# Side-chain changes in a minibinder for an NlpC/P60 domain

The target is an NlpC/P60 domain-containing protein from Candidatus Yanofskybacteria.

Target sequence: MTIKLLKLKNYLTMISNSAKGENNMFRNLFGLAENQEVDLLDNGGKSCAVFVSAVLYLQKLIKDIHATVESTEKDMLSFGWQEVPELKVGAVIVWERQGGHLHVGFYAGNDKAISNASNSSGVPEVHDATYGGTRKIERIYWHKSLD

Starting binder sequence: QSSMAILFGMMVNMVKNSKDPKGTLEMIAQMFEQTAEIYAEGPDKKKEKEMADFYSYMAEKIKKDGYKALLLELLELQQ

Folding the sequences together gives this model.
């Protein structure tokens, strides 16, 4: 018996499951800088790109996992993601720079997004897609393999 | 660090800090099984078979050995 995977449904399900409960998977990434231990993700404070790129990596929609929004976008564009004019459920969205930092997440529909909450819980959570109108979505990405 | 080492480091941390480590390990194994199936359907059967086999192997090791399987693989990836 041959099984055909439902690519979009599995993709959306992994996104939504990532925001159920307190998901600490993306909170920390420890390394050594000049022989001193550092947390490259600041205990969830800088985890938005790692969250998105790890999900895309597991779904075979990006080449590598990245710790910055800029490197995530560059890899996505090289891997067949295209900027599109309209939101759709599962689109990768990039918010305007605030406090010197871009932010990236997934559009979840009904004016909701899922992103790693850098200034809040530090883990993936469902939240208002524009933070109550305080942060604009600048770029929306879609991968045609999800059609 | 490689993307694989990053992934396993995050999963080790997730299990270590989880209030339900067994459930967390089951979720990770299911994610690896899904990833293995995605690779098994890839157009480059030779290259992607190695990745499919790896993820399938890790899913089975996690089911058998739990947290230890994640930790041992992370240590191997960091060599």
């Amino acid at each position: 018996m041959t099984i055909k995977l439902l690519k979009l449904k599995n993709y959306l399900t992994m996104i939504s499951n990532s925001a159920k409960g307190e998901n600490n998977m993306f909170r920390n990434l420890f390394g050594l800088a000049e022989n001193q231990e550092v947390d490259l993700l600041d205990n969830g404070g800088k985890s938005c790109a790692v969250f998105v790129s790890a999900v895309l990596y597991l779904q075979k929609l990006i080449k590598d996992i990245h710790a910055t929004v800029e490197s995530t976008e560059k890899d996505m564009l090289s891997f067949g993601w295209q900027e599109v004019p309209e939101l759709k459920v599962g689109a990768v969205i990039v918010w305007e720079r605030q406090g010197g930092h871009l932010h990236v997440g997934f559009y979840a529909g009904n004016d909701k997004a899922i992103s790693n909450a850098s200034n809040s819980s530090g883990v993936p959570e469902v939240h208002d897609a524009t933070y109550g109108g305080t942060r604009k979505i600048e770029r929306i990405y879609w991968h045609k393999s999800l059609d | 660090q490689s993307s694989m080492a990053i992934l396993f480091g995050m999963m080790v941390n997730m299990v270590k800090n989880s209030k339900d480590p067994k459930g967390t390990l089951e979720m990770i194994a299911q994610m690896f099984e899904q990833t293995a199936e995605i690779y098994a359907e890839g157009p480059d059967k030779k290259k992607e078979k190695e990745m499919a086999d790896f993820y399938s192997y890790m899913a089975e090791k996690i089911k058998k050995d739990g947290y230890k399987a994640l930790l041992l693989e992370l240590l191997e990836l960091q060599q």

Every structure and binding outcome here comes from computation rather than experiment.

## Around target Lys60 and along the binder's first helix

The first design makes two changes, N13Y and I38S. Binder Asn13, in helix 1, only grazes target Asn28, while Ile38, in helix 2, rests against target Gln59 and Lys60. If both are engineered into this binder, the target is predicted to find it a looser partner. No reliable bound arrangement emerges. Serine may be too small to replace isoleucine's packing, but the two changes cannot be separated. The starting sequence remains the current lead.

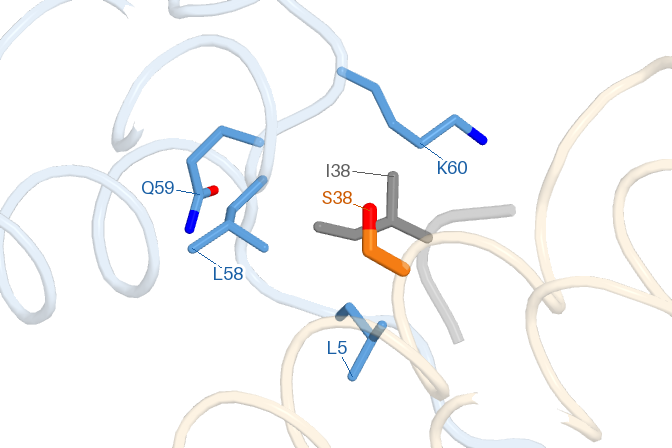
I38S near target Leu5, Leu58, Gln59 and Lys60, with the old side chain gray, the new one orange and target residues blue. These views use one predicted model apiece and draw its polar contacts as dashes; the discussion ignores those that don't recur across predictions.

I38K alone replaces the same isoleucine beside target Gln59 and Lys60. Under this change, predicted affinity goes down. The lysine's placement is uncertain, though it could repel target Lys60. Both replacements are consistent with a preference for a nonpolar side chain here.

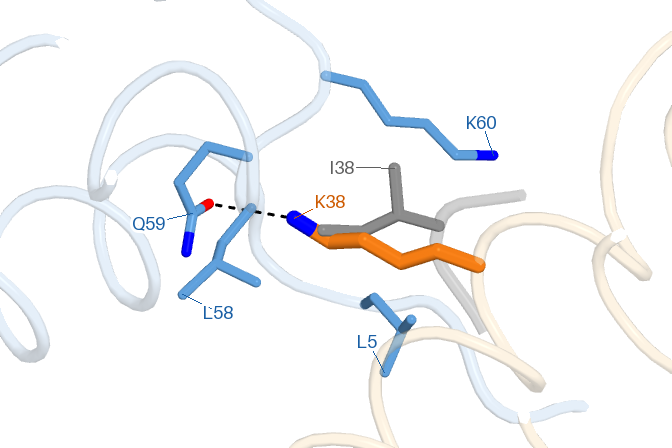
I38K with target Leu5, Leu58, Gln59 and Lys60.

The next design pairs S3P with E37K. Binder Ser3, early in helix 1, touches target Tyr57 and Ile65 and hydrogen-bonds to Asp64 and the Ile65 backbone. Binder Glu37, in helix 2, lies against target Leu5. With these changes, the modelled complex seems more loosely bound. Its contacts are unresolved. Proline lacks both a hydroxyl and a backbone NH, so lost hydrogen bonds are plausible, although the lysine may contribute.

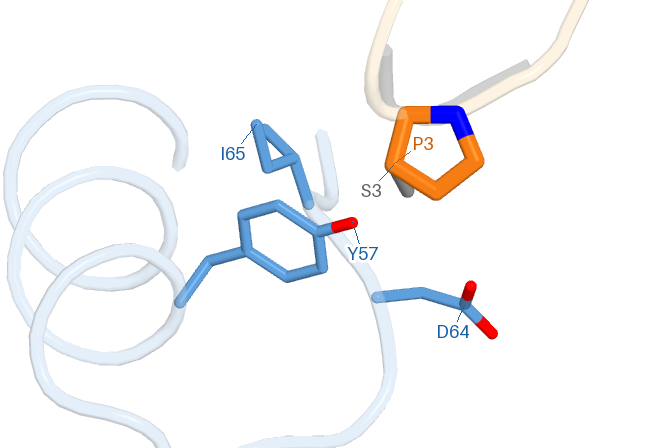
S3P with target Tyr57, Asp64 and Ile65.

M11W and E48Q alter binder Met11, which meets target Met25 from helix 1, and binder Glu48, which forms a salt bridge from helix 3 to target Lys60. Here the pair lowers predicted binding. There is no dependable structure to inspect, but tryptophan could crowd target Met25, and neutral glutamine cannot keep a salt bridge.

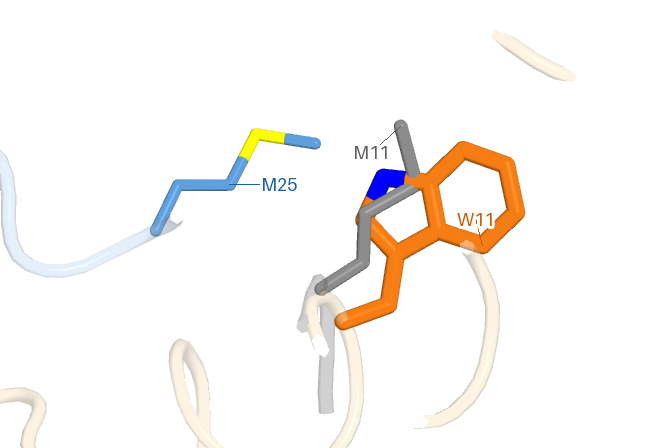
M11W beside target Met25.

I6E and E48D change binder Ile6, a helix 1 residue touching target Leu29, and the same partner of target Lys60. If both are introduced, the target is expected to find the binder a tighter partner. Glu6 still touches target Leu29, and Asp48 keeps the salt bridge. The shorter acid may hold its charge in a better position, but the similar contacts do not reveal which change helps. This design becomes the current lead.

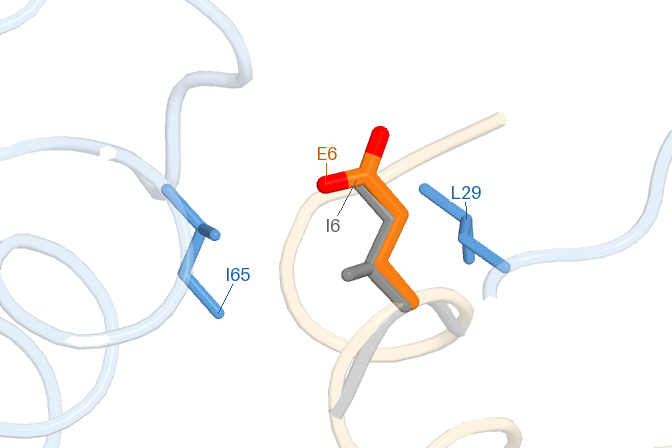
I6E with target Leu29 and Ile65.

## The patch at target Met25 and the helix bearing Leu58

M10V shortens binder Met10, which reaches from helix 1 to target Met25, Phe26 and Val50. Under M10V, computed affinity goes down sharply. The binder has no convincing placement. Valine probably cannot reach across this hydrophobic patch, and its branching near the backbone suits helices less well.

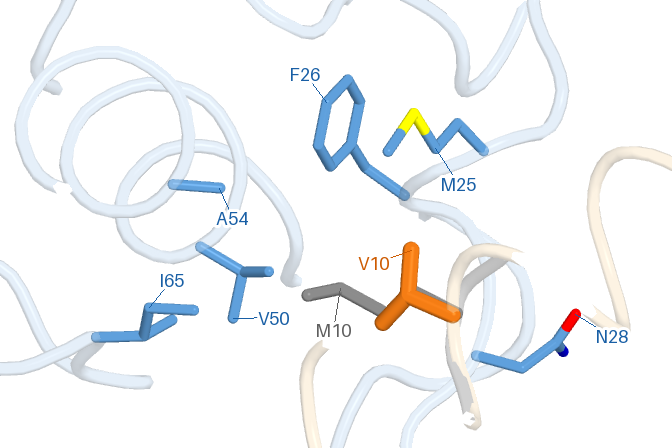
M10V among target Met25, Phe26, Asn28, Val50, Ala54 and Ile65.

T35V comes with D48Q. Binder Thr35, in helix 2, touches target Leu58 and hydrogen-bonds to its backbone, while binder Asp48 pairs with target Lys60. With these changes, the predicted complex seems far more loosely bound. Its geometry is uncertain, but valine removes a hydroxyl and glutamine removes a charge. Either loss could matter.

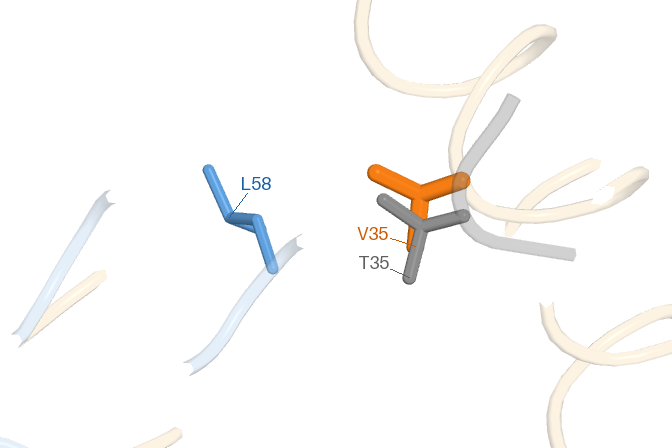
T35V beside target Leu58.

M11L and T35W replace the binder methionine on target Met25 and the threonine bonded to target Leu58. Here the combination greatly lowers predicted binding. No trustworthy contacts are available. Tryptophan may be too bulky for threonine's place, although this design alone cannot apportion the effect.

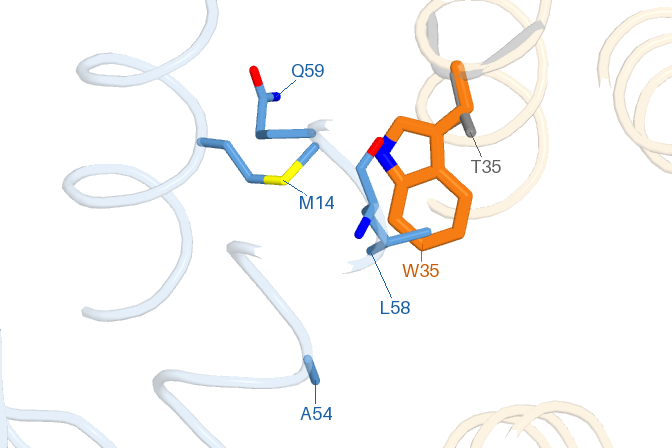
T35W overlaid on the earlier design's pose, with target Met14, Ala54, Leu58 and Gln59.

Y39D replaces binder Tyr39, which lies against target Lys60 from helix 2. If it is built in, the target is predicted to find the binder a much looser partner. The bound arrangement is unresolved. An acid near lysine might look attractive, but short aspartate probably cannot replace the ring's broad packing surface.

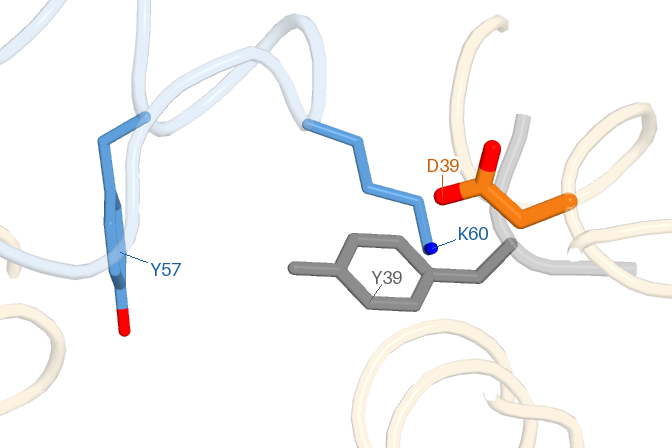
Y39D overlaid on the earlier design's pose, with target Tyr57 and Lys60.

## The target loop at Asp64 and Ile65

S3L is combined with N13G. In the current lead, Ser3 touches target Tyr57, Asp64 and Ile65, hydrogen-bonding to the latter two, while binder Asn13 brushes target Asn28 and Phe30. Under the pair, predicted affinity falls steeply. No clear binding mode appears. Leucine removes the hydroxyl, and glycine may also loosen helix 1.

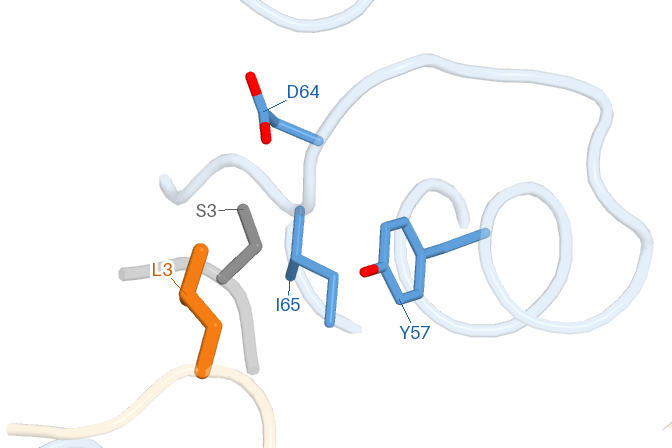
S3L with target Tyr57, Asp64 and Ile65.

S3L alone replaces that hydrogen-bonding serine and leaves binder Asn13 intact. With this change, the modelled complex seems much more loosely bound. Its contacts cannot be assigned, but leucine is enough to cause a large predicted loss without the glycine.

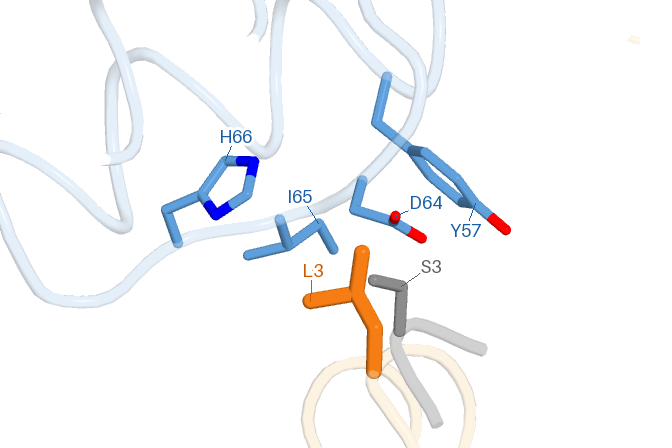
S3L overlaid on the earlier design's pose, with target Tyr57, Asp64, Ile65 and His66.

S3M puts a more flexible side chain where serine meets target Asp64 and Ile65. Here the change strongly lowers computed binding. The placement is again uncertain. Proline, leucine and methionine all lack serine's hydroxyl, suggesting that this loop favors a small hydrogen-bonding partner.

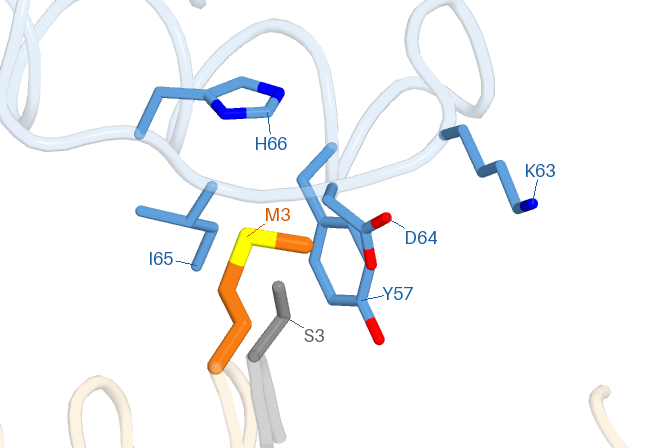
S3M overlaid on the earlier design's pose, with target Tyr57, Lys63, Asp64, Ile65 and His66.

## Target Leu5 and the surface facing helix 1

E37L replaces the binder glutamate lying against target Leu5. If it is engineered in, the target is expected to find the binder a tighter partner. Leu37 keeps the contact, probably offering a better nonpolar match. Elsewhere, binder Asn13 gains packing against target Phe30, and binder Met14 against target Asn24. The current lead now carries I6E, E37L and E48D.

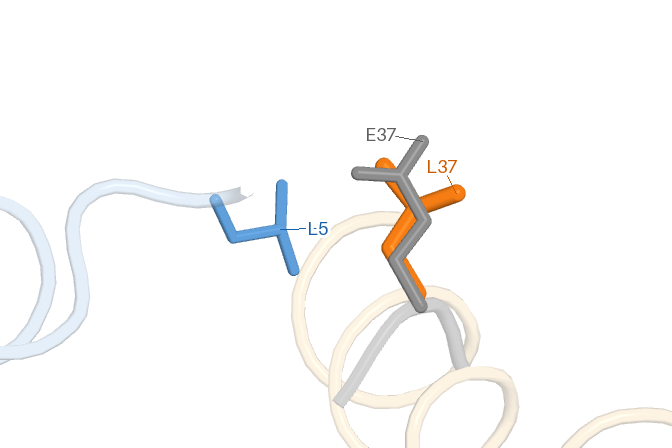
E37L beside target Leu5.

L7E and Y39F alter binder Leu7, which nestles against target Tyr57, Leu58 and Ile65 from helix 1, and binder Tyr39, beside target Lys60. Under these changes, predicted affinity drops sharply. No reliable complex is obtained. Burying a charge among hydrophobic residues is probably costly, though losing the tyrosine hydroxyl may also count.

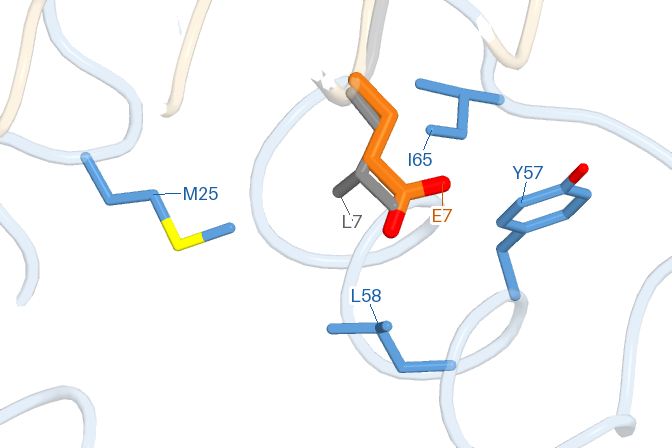
L7E overlaid on the earlier design's pose, with target Met25, Tyr57, Leu58 and Ile65.

N13F places a ring where binder Asn13 touches target Phe30. With it, the modelled complex seems more loosely bound. Yet Phe13 contacts target Asn28 and Phe30, and binder Thr35 gains packing against target Leu58. These contacts do not explain the decline, and the current lead keeps Asn13.

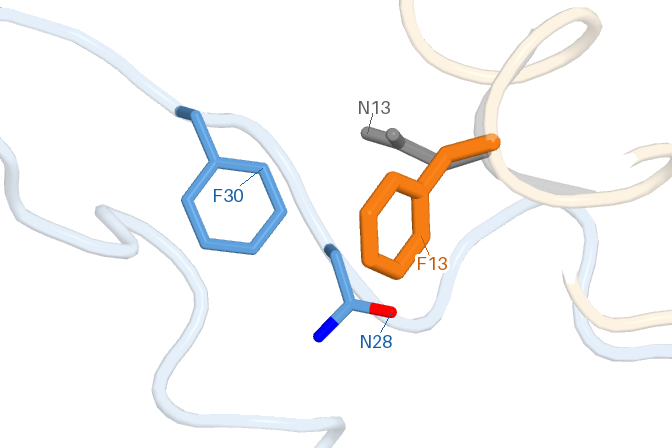
N13F with target Asn28 and Phe30.

M11L is now paired with Y55F. Binder Met11 rests on target Met25, while binder Tyr55, in helix 3, only skims target Tyr57. Here the pair greatly raises predicted binding and is carried forward. Leu11 still meets target Met25, and Phe55 has no consistent target contact. Binder Met10 gains target Leu29 and Leu41, and binder Asn13 hydrogen-bonds to the target Asn28 backbone. Meanwhile, binder Leu7 loses target Leu58 and Ile65, and binder Ile38 loses target Lys60. Helix 1 may have settled differently, but neither change can be credited alone. Leucine's acceptability here points toward T35W as the likelier problem in the earlier pairing.

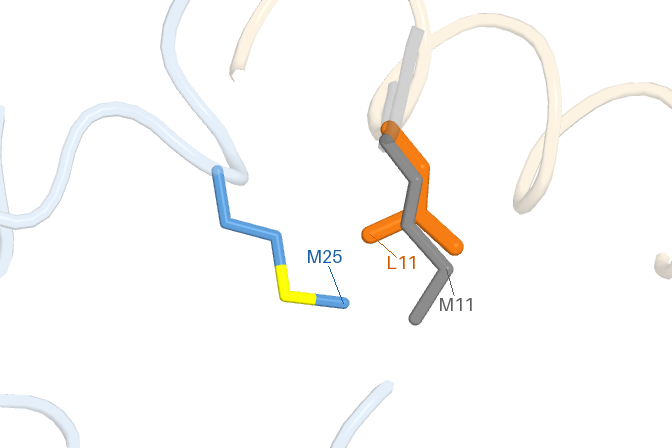
M11L beside target Met25.

## The interface as a whole

This last design is the best overall, predicted to bind far more tightly than the start. It carries I6E, M11L, E37L, E48D and Y55F.

Final binder sequence: QSSMAELFGMLVNMVKNSKDPKGTLEMIAQMFEQTALIYAEGPDKKKDKEMADFFSYMAEKIKKDGYKALLLELLELQQ

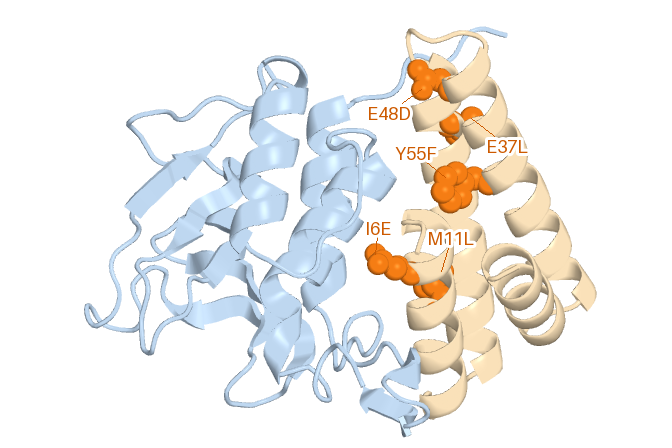
The final complex, with the target pale blue, the binder pale orange and side chains that differ from the start as orange spheres.

The predictions favor nonpolar side chains of suitable size: a long methionine at binder position 10 for the patch around target Phe26 and Val50, leucine at 37 for target Leu5, and isoleucine at 38 beside target Gln59. Leucine at 11, against target Met25, is favored together with phenylalanine at 55.

They also favor keeping the binder's polar anchors: Ser3 at target Asp64 and Ile65, Thr35 at the target Leu58 backbone, and an acid at 48 facing target Lys60, with aspartate preferred in combination with Glu6. Binder Tyr39 covers target Lys60 and, in the final model, hydrogen-bonds to the target Tyr57 backbone.

Single changes argue against leucine or methionine at binder position 3, valine at 10, phenylalanine at 13, lysine at 38 and aspartate at 39. Paired changes suggest, less firmly, avoiding a charge at 7, tryptophan at 11 or 35, and a neutral residue at 48.